# Editing a nanobody against ribosomal protein eS24

The nanobody covers a patch of small ribosomal subunit protein eS24 from Sulfolobaceae where strands, loops and a stretch of helix meet, mixing charged and hydrophobic side chains.

Target sequence: MSQAQQIKVSDKAEALVENLKENKVIGRKEIKIKVYHIGSPTPSRADIRKAISSFIGAKEDLVVIRKINTGYGAGISEATIHVYSEKDVLSKFEPAHLVNRGNKAKTQGEASG

Starting nanobody: EVKLVESGGGLVQPGGSLRLSCAASGFNILFATMAWYRQTPGKQRDLVADIDINGNTNYGDSVKGRFTISRDNTKNTVYLQMNSLKPEDTAVYYCTADQFGLASDSGTGKSWGQGTQVTVSS

All structures and binding outcomes here are a model's predictions, not measurements. Residues are numbered sequentially along each chain, without an antibody scheme. Each trial edits the template, the best design so far.

## Trial 1: N54Y and F100I

Problem: What follows from tyrosine in CDR2 and isoleucine in CDR3?

Solution: The pair is predicted to improve binding and enters the template. The model cannot place the starting design reliably, but now Tyr54 rests on target Lys21 and hydrogen-bonds to the Glu22 backbone. Ile100 nestles among target Glu22, Gly27, Arg28, Lys29, Tyr84 and Ser85. Either edit could be responsible.

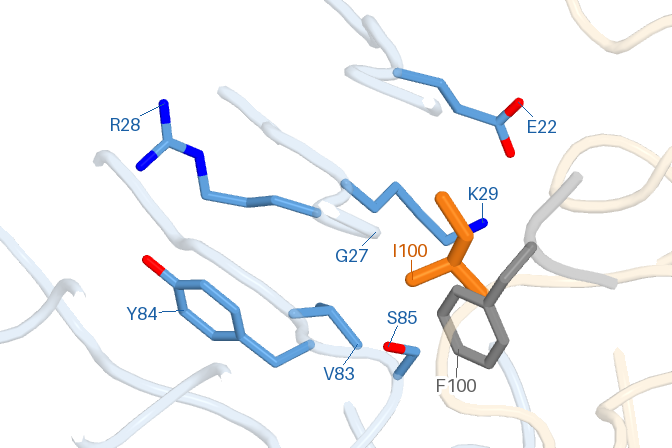
F100I near target Glu22, Lys29 and Tyr84, with the old side chain gray, the new one orange and target residues blue. These views use one predicted model apiece and draw its polar contacts as dashes; a bond that most other predictions lack is treated as absent in the text.

## Trial 2: G26D

Problem: How does aspartate fare in place of this CDR1 glycine?

Solution: It is expected to hurt greatly. Gly26 only grazes target Gly57, yet with aspartate the docking becomes uncertain. That slight contact does not explain the result.

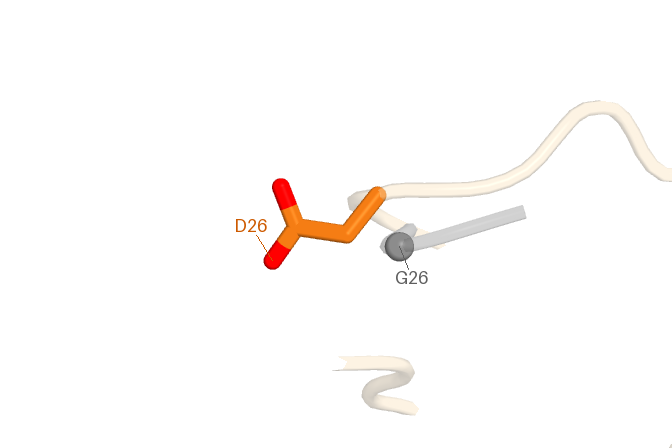
G26D, with no target residue close enough to draw.

## Trial 3: F31Q and T33D

Problem: What do an amide and an acid bring to CDR1?

Solution: The variant is far less likely to bind, by the model, and has no dependable placement. Phe31 had touched target Val17, Leu20, Lys29, Ile31, Phe55 and Ile56, while Thr33 brushed target Lys24. Glutamine may suit that mostly hydrophobic patch poorly, though aspartate could also contribute.

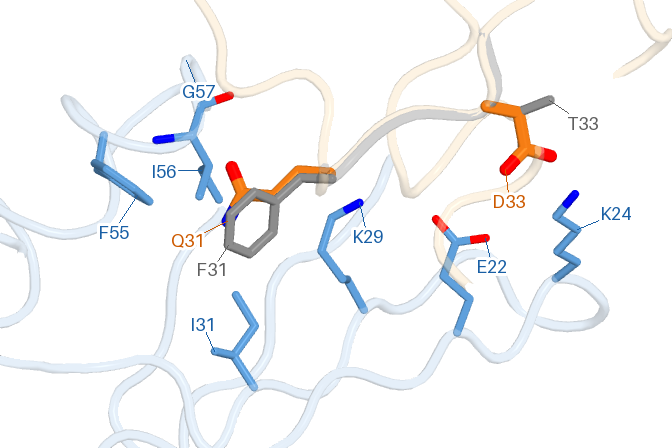
F31Q and T33D laid onto the template's pose, near target Lys24, Ile31 and Phe55.

## Trial 4: I100L

Problem: What happens when this CDR3 isoleucine becomes its isomer?

Solution: Leucine is predicted to impair binding. Ile100 had sat between target Glu22, Lys29 and Tyr84, and without it the pose is unsure. Since size and hydrophobicity hardly change, the position of the branch probably matters.

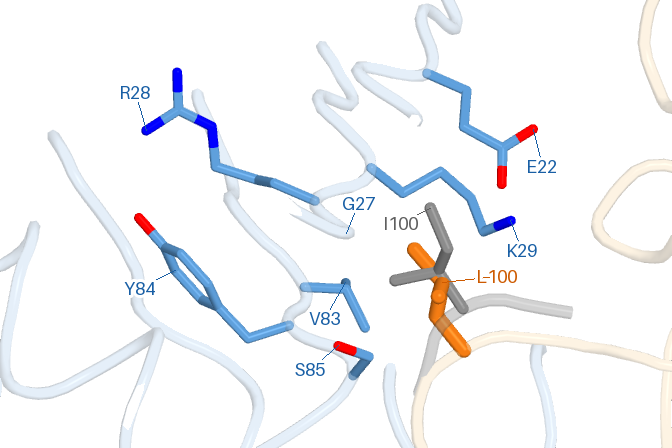
I100L beside target Glu22, Lys29 and Tyr84.

## Trial 5: Q99G

Problem: What comes of removing this CDR3 side chain?

Solution: The edit is expected to help and is kept. Gln99 lay against target Lys29 and hydrogen-bonded to the Ile56 backbone, whereas glycine merely skims target Glu22 and Lys29. Lost contacts cannot explain a gain, but a more flexible backbone may help seat neighboring Ile100.

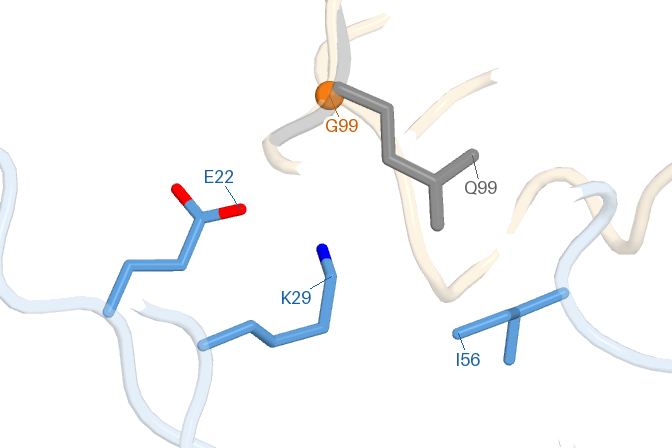
Q99G with target Glu22, Lys29 and Ile56.

## Trial 6: F31M

Problem: How does methionine compare with phenylalanine in CDR1?

Solution: By the model, this design is more likely to bind, and it becomes the template. Met31 keeps target Leu20, Phe55 and Ile56 and the backbone hydrogen bond to Lys29, but gives up target Val17 and Ile31. Binder Phe27 now reaches target Ile56, so the slimmer side chain may let the loop settle differently.

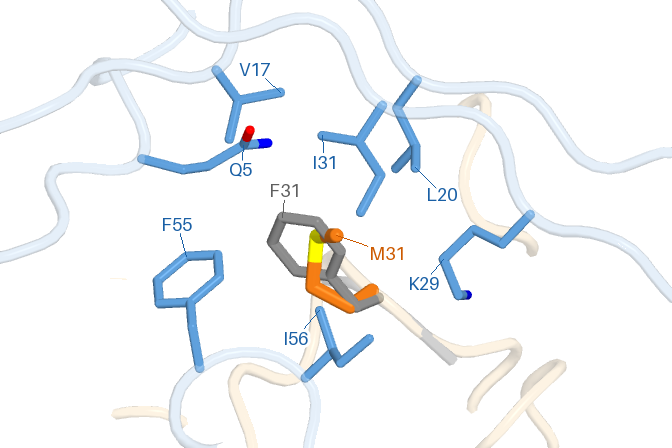
F31M among target Val17, Leu20, Ile31, Phe55 and Ile56.

## Trial 7: L30M, I53V and G101L

Problem: What does one edit in each CDR do?

Solution: Together they are predicted to impair binding severely, leaving no trustworthy pose. Leu30 had met target Gln5, and Ile53 target Leu20, Lys21 and Glu22. Gly101 lay lightly against a surface including target Leu62, Val83 and Tyr84. Leucine may crowd that space, but its effect is not isolated.

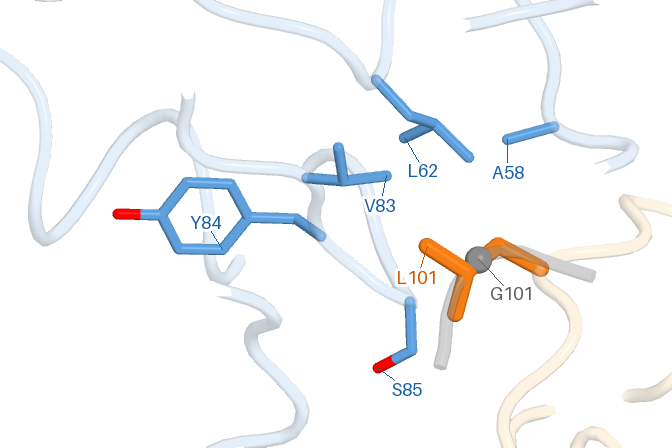
G101L facing target Leu62, Val83 and Tyr84.

## Trial 8: L30F

Problem: What if this CDR1 leucine becomes aromatic?

Solution: Predicted binding is essentially unchanged, so the template stays. Both side chains lean on target Gln5, and the ring finds no new partner.

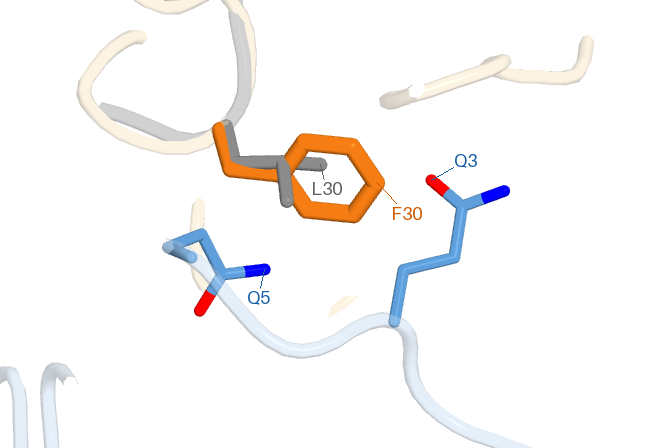
L30F near target Gln3 and Gln5.

## Trial 9: I100T and G101H

Problem: How do two polar residues fare in CDR3?

Solution: They are expected to hurt badly, and the model no longer settles on a placement. Threonine puts a hydroxyl where Ile100 had pressed against target Lys29 and Tyr84, while histidine adds bulk near target Val83. Either could disturb the fit.

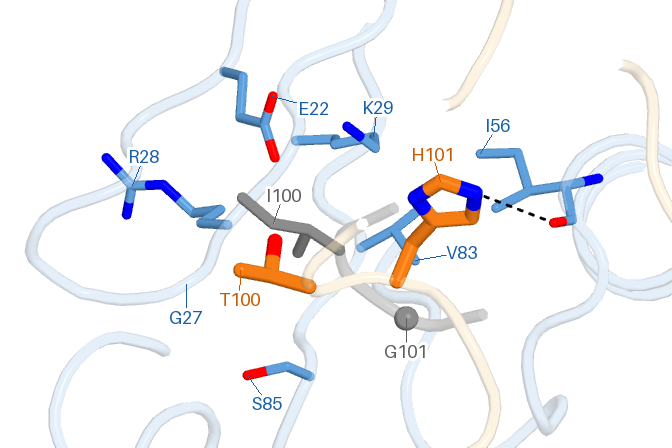
I100T and G101H with target Glu22, Lys29 and Val83.

## Trial 10: M31F and I53T

Problem: What results from restoring phenylalanine in CDR1 while placing threonine in CDR2?

Solution: Binding becomes much less likely, by the model. Phe31 regains its earlier contacts, and Thr53 hydrogen-bonds to target Glu22 but loses Lys21. Tyr54 also leaves target Lys21, Phe27 leaves target Ile56, and Ile100 loses its backbone bond to target Glu22. Undoing trial 6 probably costs something, and threonine may loosen CDR2 as well.

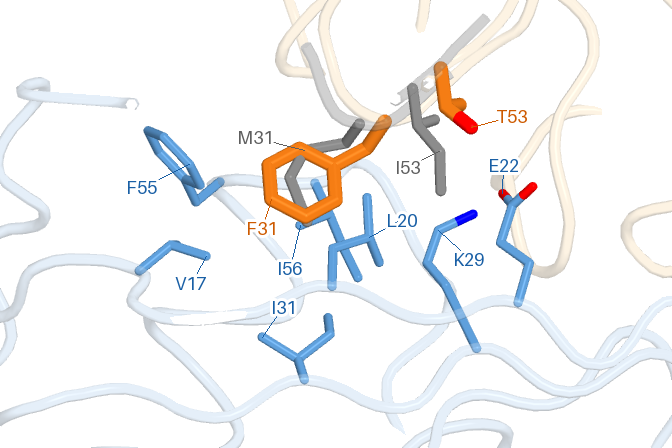
M31F and I53T beside target Leu20, Glu22 and Phe55.

## Trial 11: G26D, L30F and M31A

Problem: How do two earlier CDR1 edits behave alongside alanine at position 31?

Solution: The combination is predicted to improve binding, and all three join the template. Asp26, like glycine, only brushes target Ser54 and Gly57, and Phe30 stays on target Gln5. Ala31 loses target Leu20 but keeps Phe55, Ile56 and the backbone bond to Lys29. Binder Phe27 and Leu102 let go of target Ile56 and Gly57, respectively.

These contacts do not explain the gain, and no single edit can be credited. G26D alone was expected to hurt greatly on an earlier template, so its effect appears to depend on context.

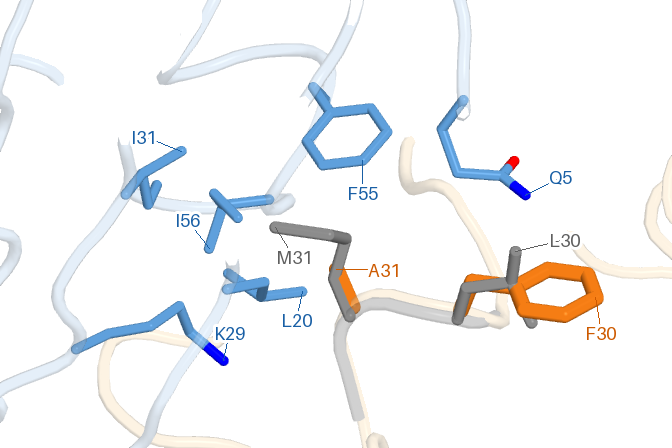
M31A and L30F near target Gln5, Phe55 and Ile56.

## Trial 12: D105P

Problem: What does proline do further along CDR3?

Solution: It is expected to make little difference and is not adopted. Neither aspartate nor proline makes lasting contact with the target.

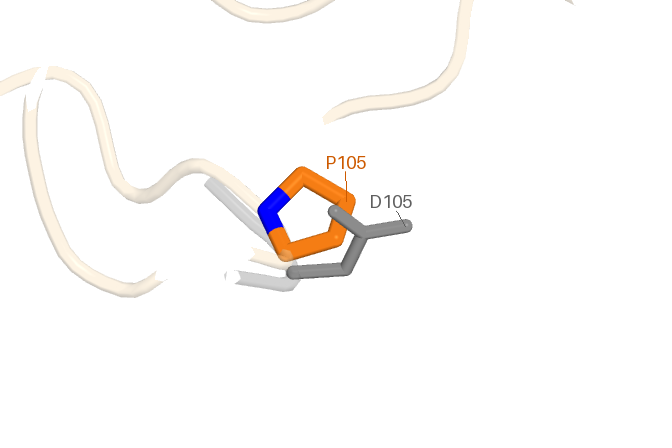
D105P, with no target residue near enough to show.

## Trial 13: G101V

Problem: What if this CDR3 glycine alone gains a branched side chain?

Solution: Valine is predicted to impair binding sharply. It presses on target Lys29, Val83, Tyr84 and Ser85, where glycine made only glancing contacts. Meanwhile, Ile100 loses target Lys24, Tyr84 and its backbone bond to Glu22, suggesting that valine displaces its neighbor.

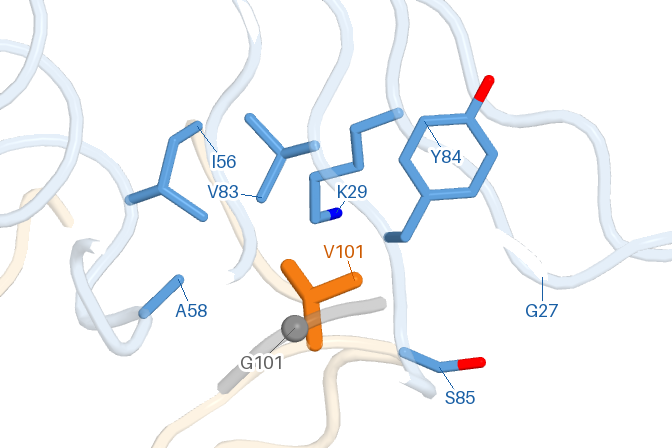
G101V among target Lys29, Val83, Tyr84 and Ser85.

## Trial 14: I100V

Problem: What happens when the CDR3 isoleucine loses one carbon?

Solution: The design is about as likely to bind, by the model, and the template keeps isoleucine. Valine retains nearly the same neighbors, trading packing against target Lys29 for a backbone hydrogen bond to it. Unlike leucine, it shares isoleucine's branch at the beta carbon, which may explain the tolerance.

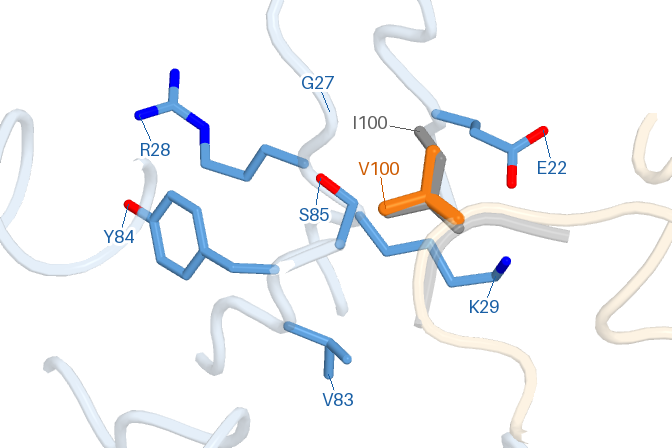
I100V with target Glu22, Lys29 and Tyr84.

## Trial 15: F30T, I53A and I100R

Problem: How do smaller residues in CDR1 and CDR2 fare with arginine in CDR3?

Solution: The set is expected to hurt greatly, and the pose becomes unreliable. The replaced side chains had covered target Gln5, Leu20 to Glu22, and the site around Arg28 and Lys29. Arginine may be too long and too positive for that site, though all three edits could matter.

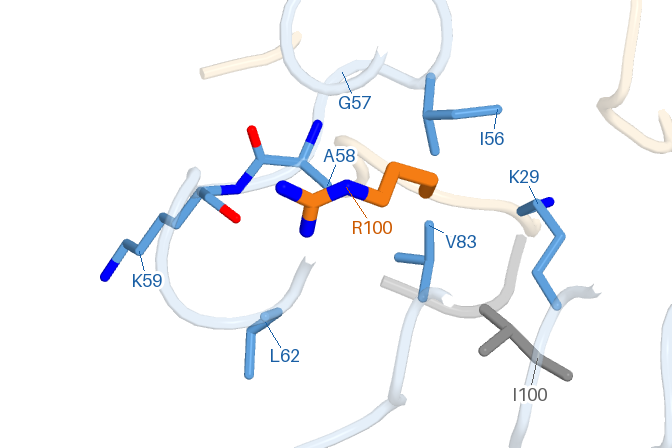
I100R laid onto the template's pose, near target Lys29, Ile56 and Leu62.

## Trial 16: G99N, I100F and A103S

Problem: What comes of enlarging three CDR3 residues?

Solution: These edits are predicted to impair binding heavily. Asn99 gains a hydrogen bond to the target Ile56 backbone, but Phe100 lacks isoleucine's contacts with target Arg28 and Tyr84 and its backbone bond to Glu22. Ser103 loses alanine's backbone bond with target Gly57. Phe30 gains target Leu20 while Ala31 loses target Phe55, hinting that the binder shifts.

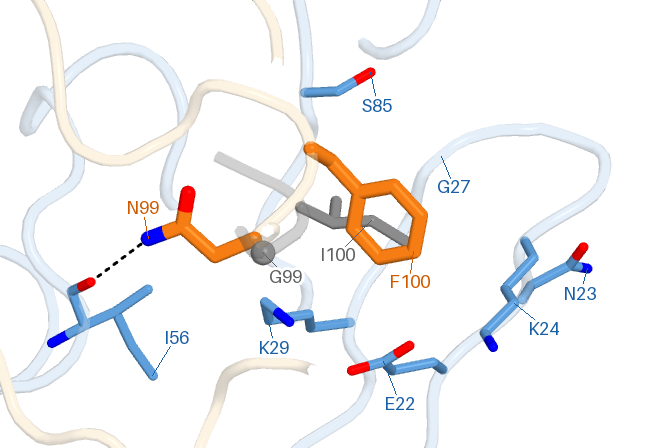
I100F and G99N beside target Glu22, Lys29 and Ile56.

## What the target wants

The best design is that of trial 11, which is far more likely to bind than the start, by the model. It carries G26D, L30F, F31A, N54Y, Q99G and F100I, and its interface is predicted with confidence.

Final sequence: EVKLVESGGGLVQPGGSLRLSCAASDFNIFAATMAWYRQTPGKQRDLVADIDIYGNTNYGDSVKGRFTISRDNTKNTVYLQMNSLKPEDTAVYYCTADGIGLASDSGTGKSWGQGTQVTVSS

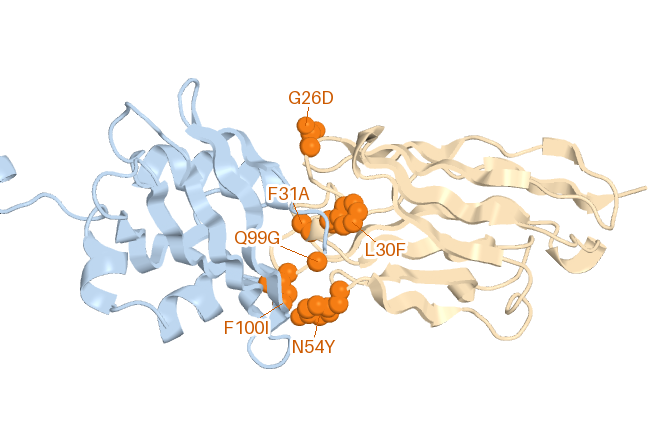
The final complex, with the target pale blue, the binder pale orange and side chains that differ from the start as orange spheres.

The predictions favor a hydrophobic, beta-branched residue at binder position 100, either isoleucine or valine, flanked by glycines. In CDR2, they favor Ile53 and Tyr54 along the target strand from Leu20 to Glu22, though neither is tested alone. Position 31 suits a modest nonpolar side chain against target Phe55 and Ile56, while position 30 accepts leucine or phenylalanine.

Backbone hydrogen bonds also carry the modelled interface, joining binder Asn28, Ala31, Ile100 and Ala103 to target Phe55, Lys29, Glu22 and Gly57, respectively. Asn28 also hydrogen-bonds to target Gln5.

The predictions disfavor bulk at position 101 and leucine at 100. On the weaker evidence of combined edits, they also disfavor phenylalanine at 100 and polar side chains at 31, 53 or 100.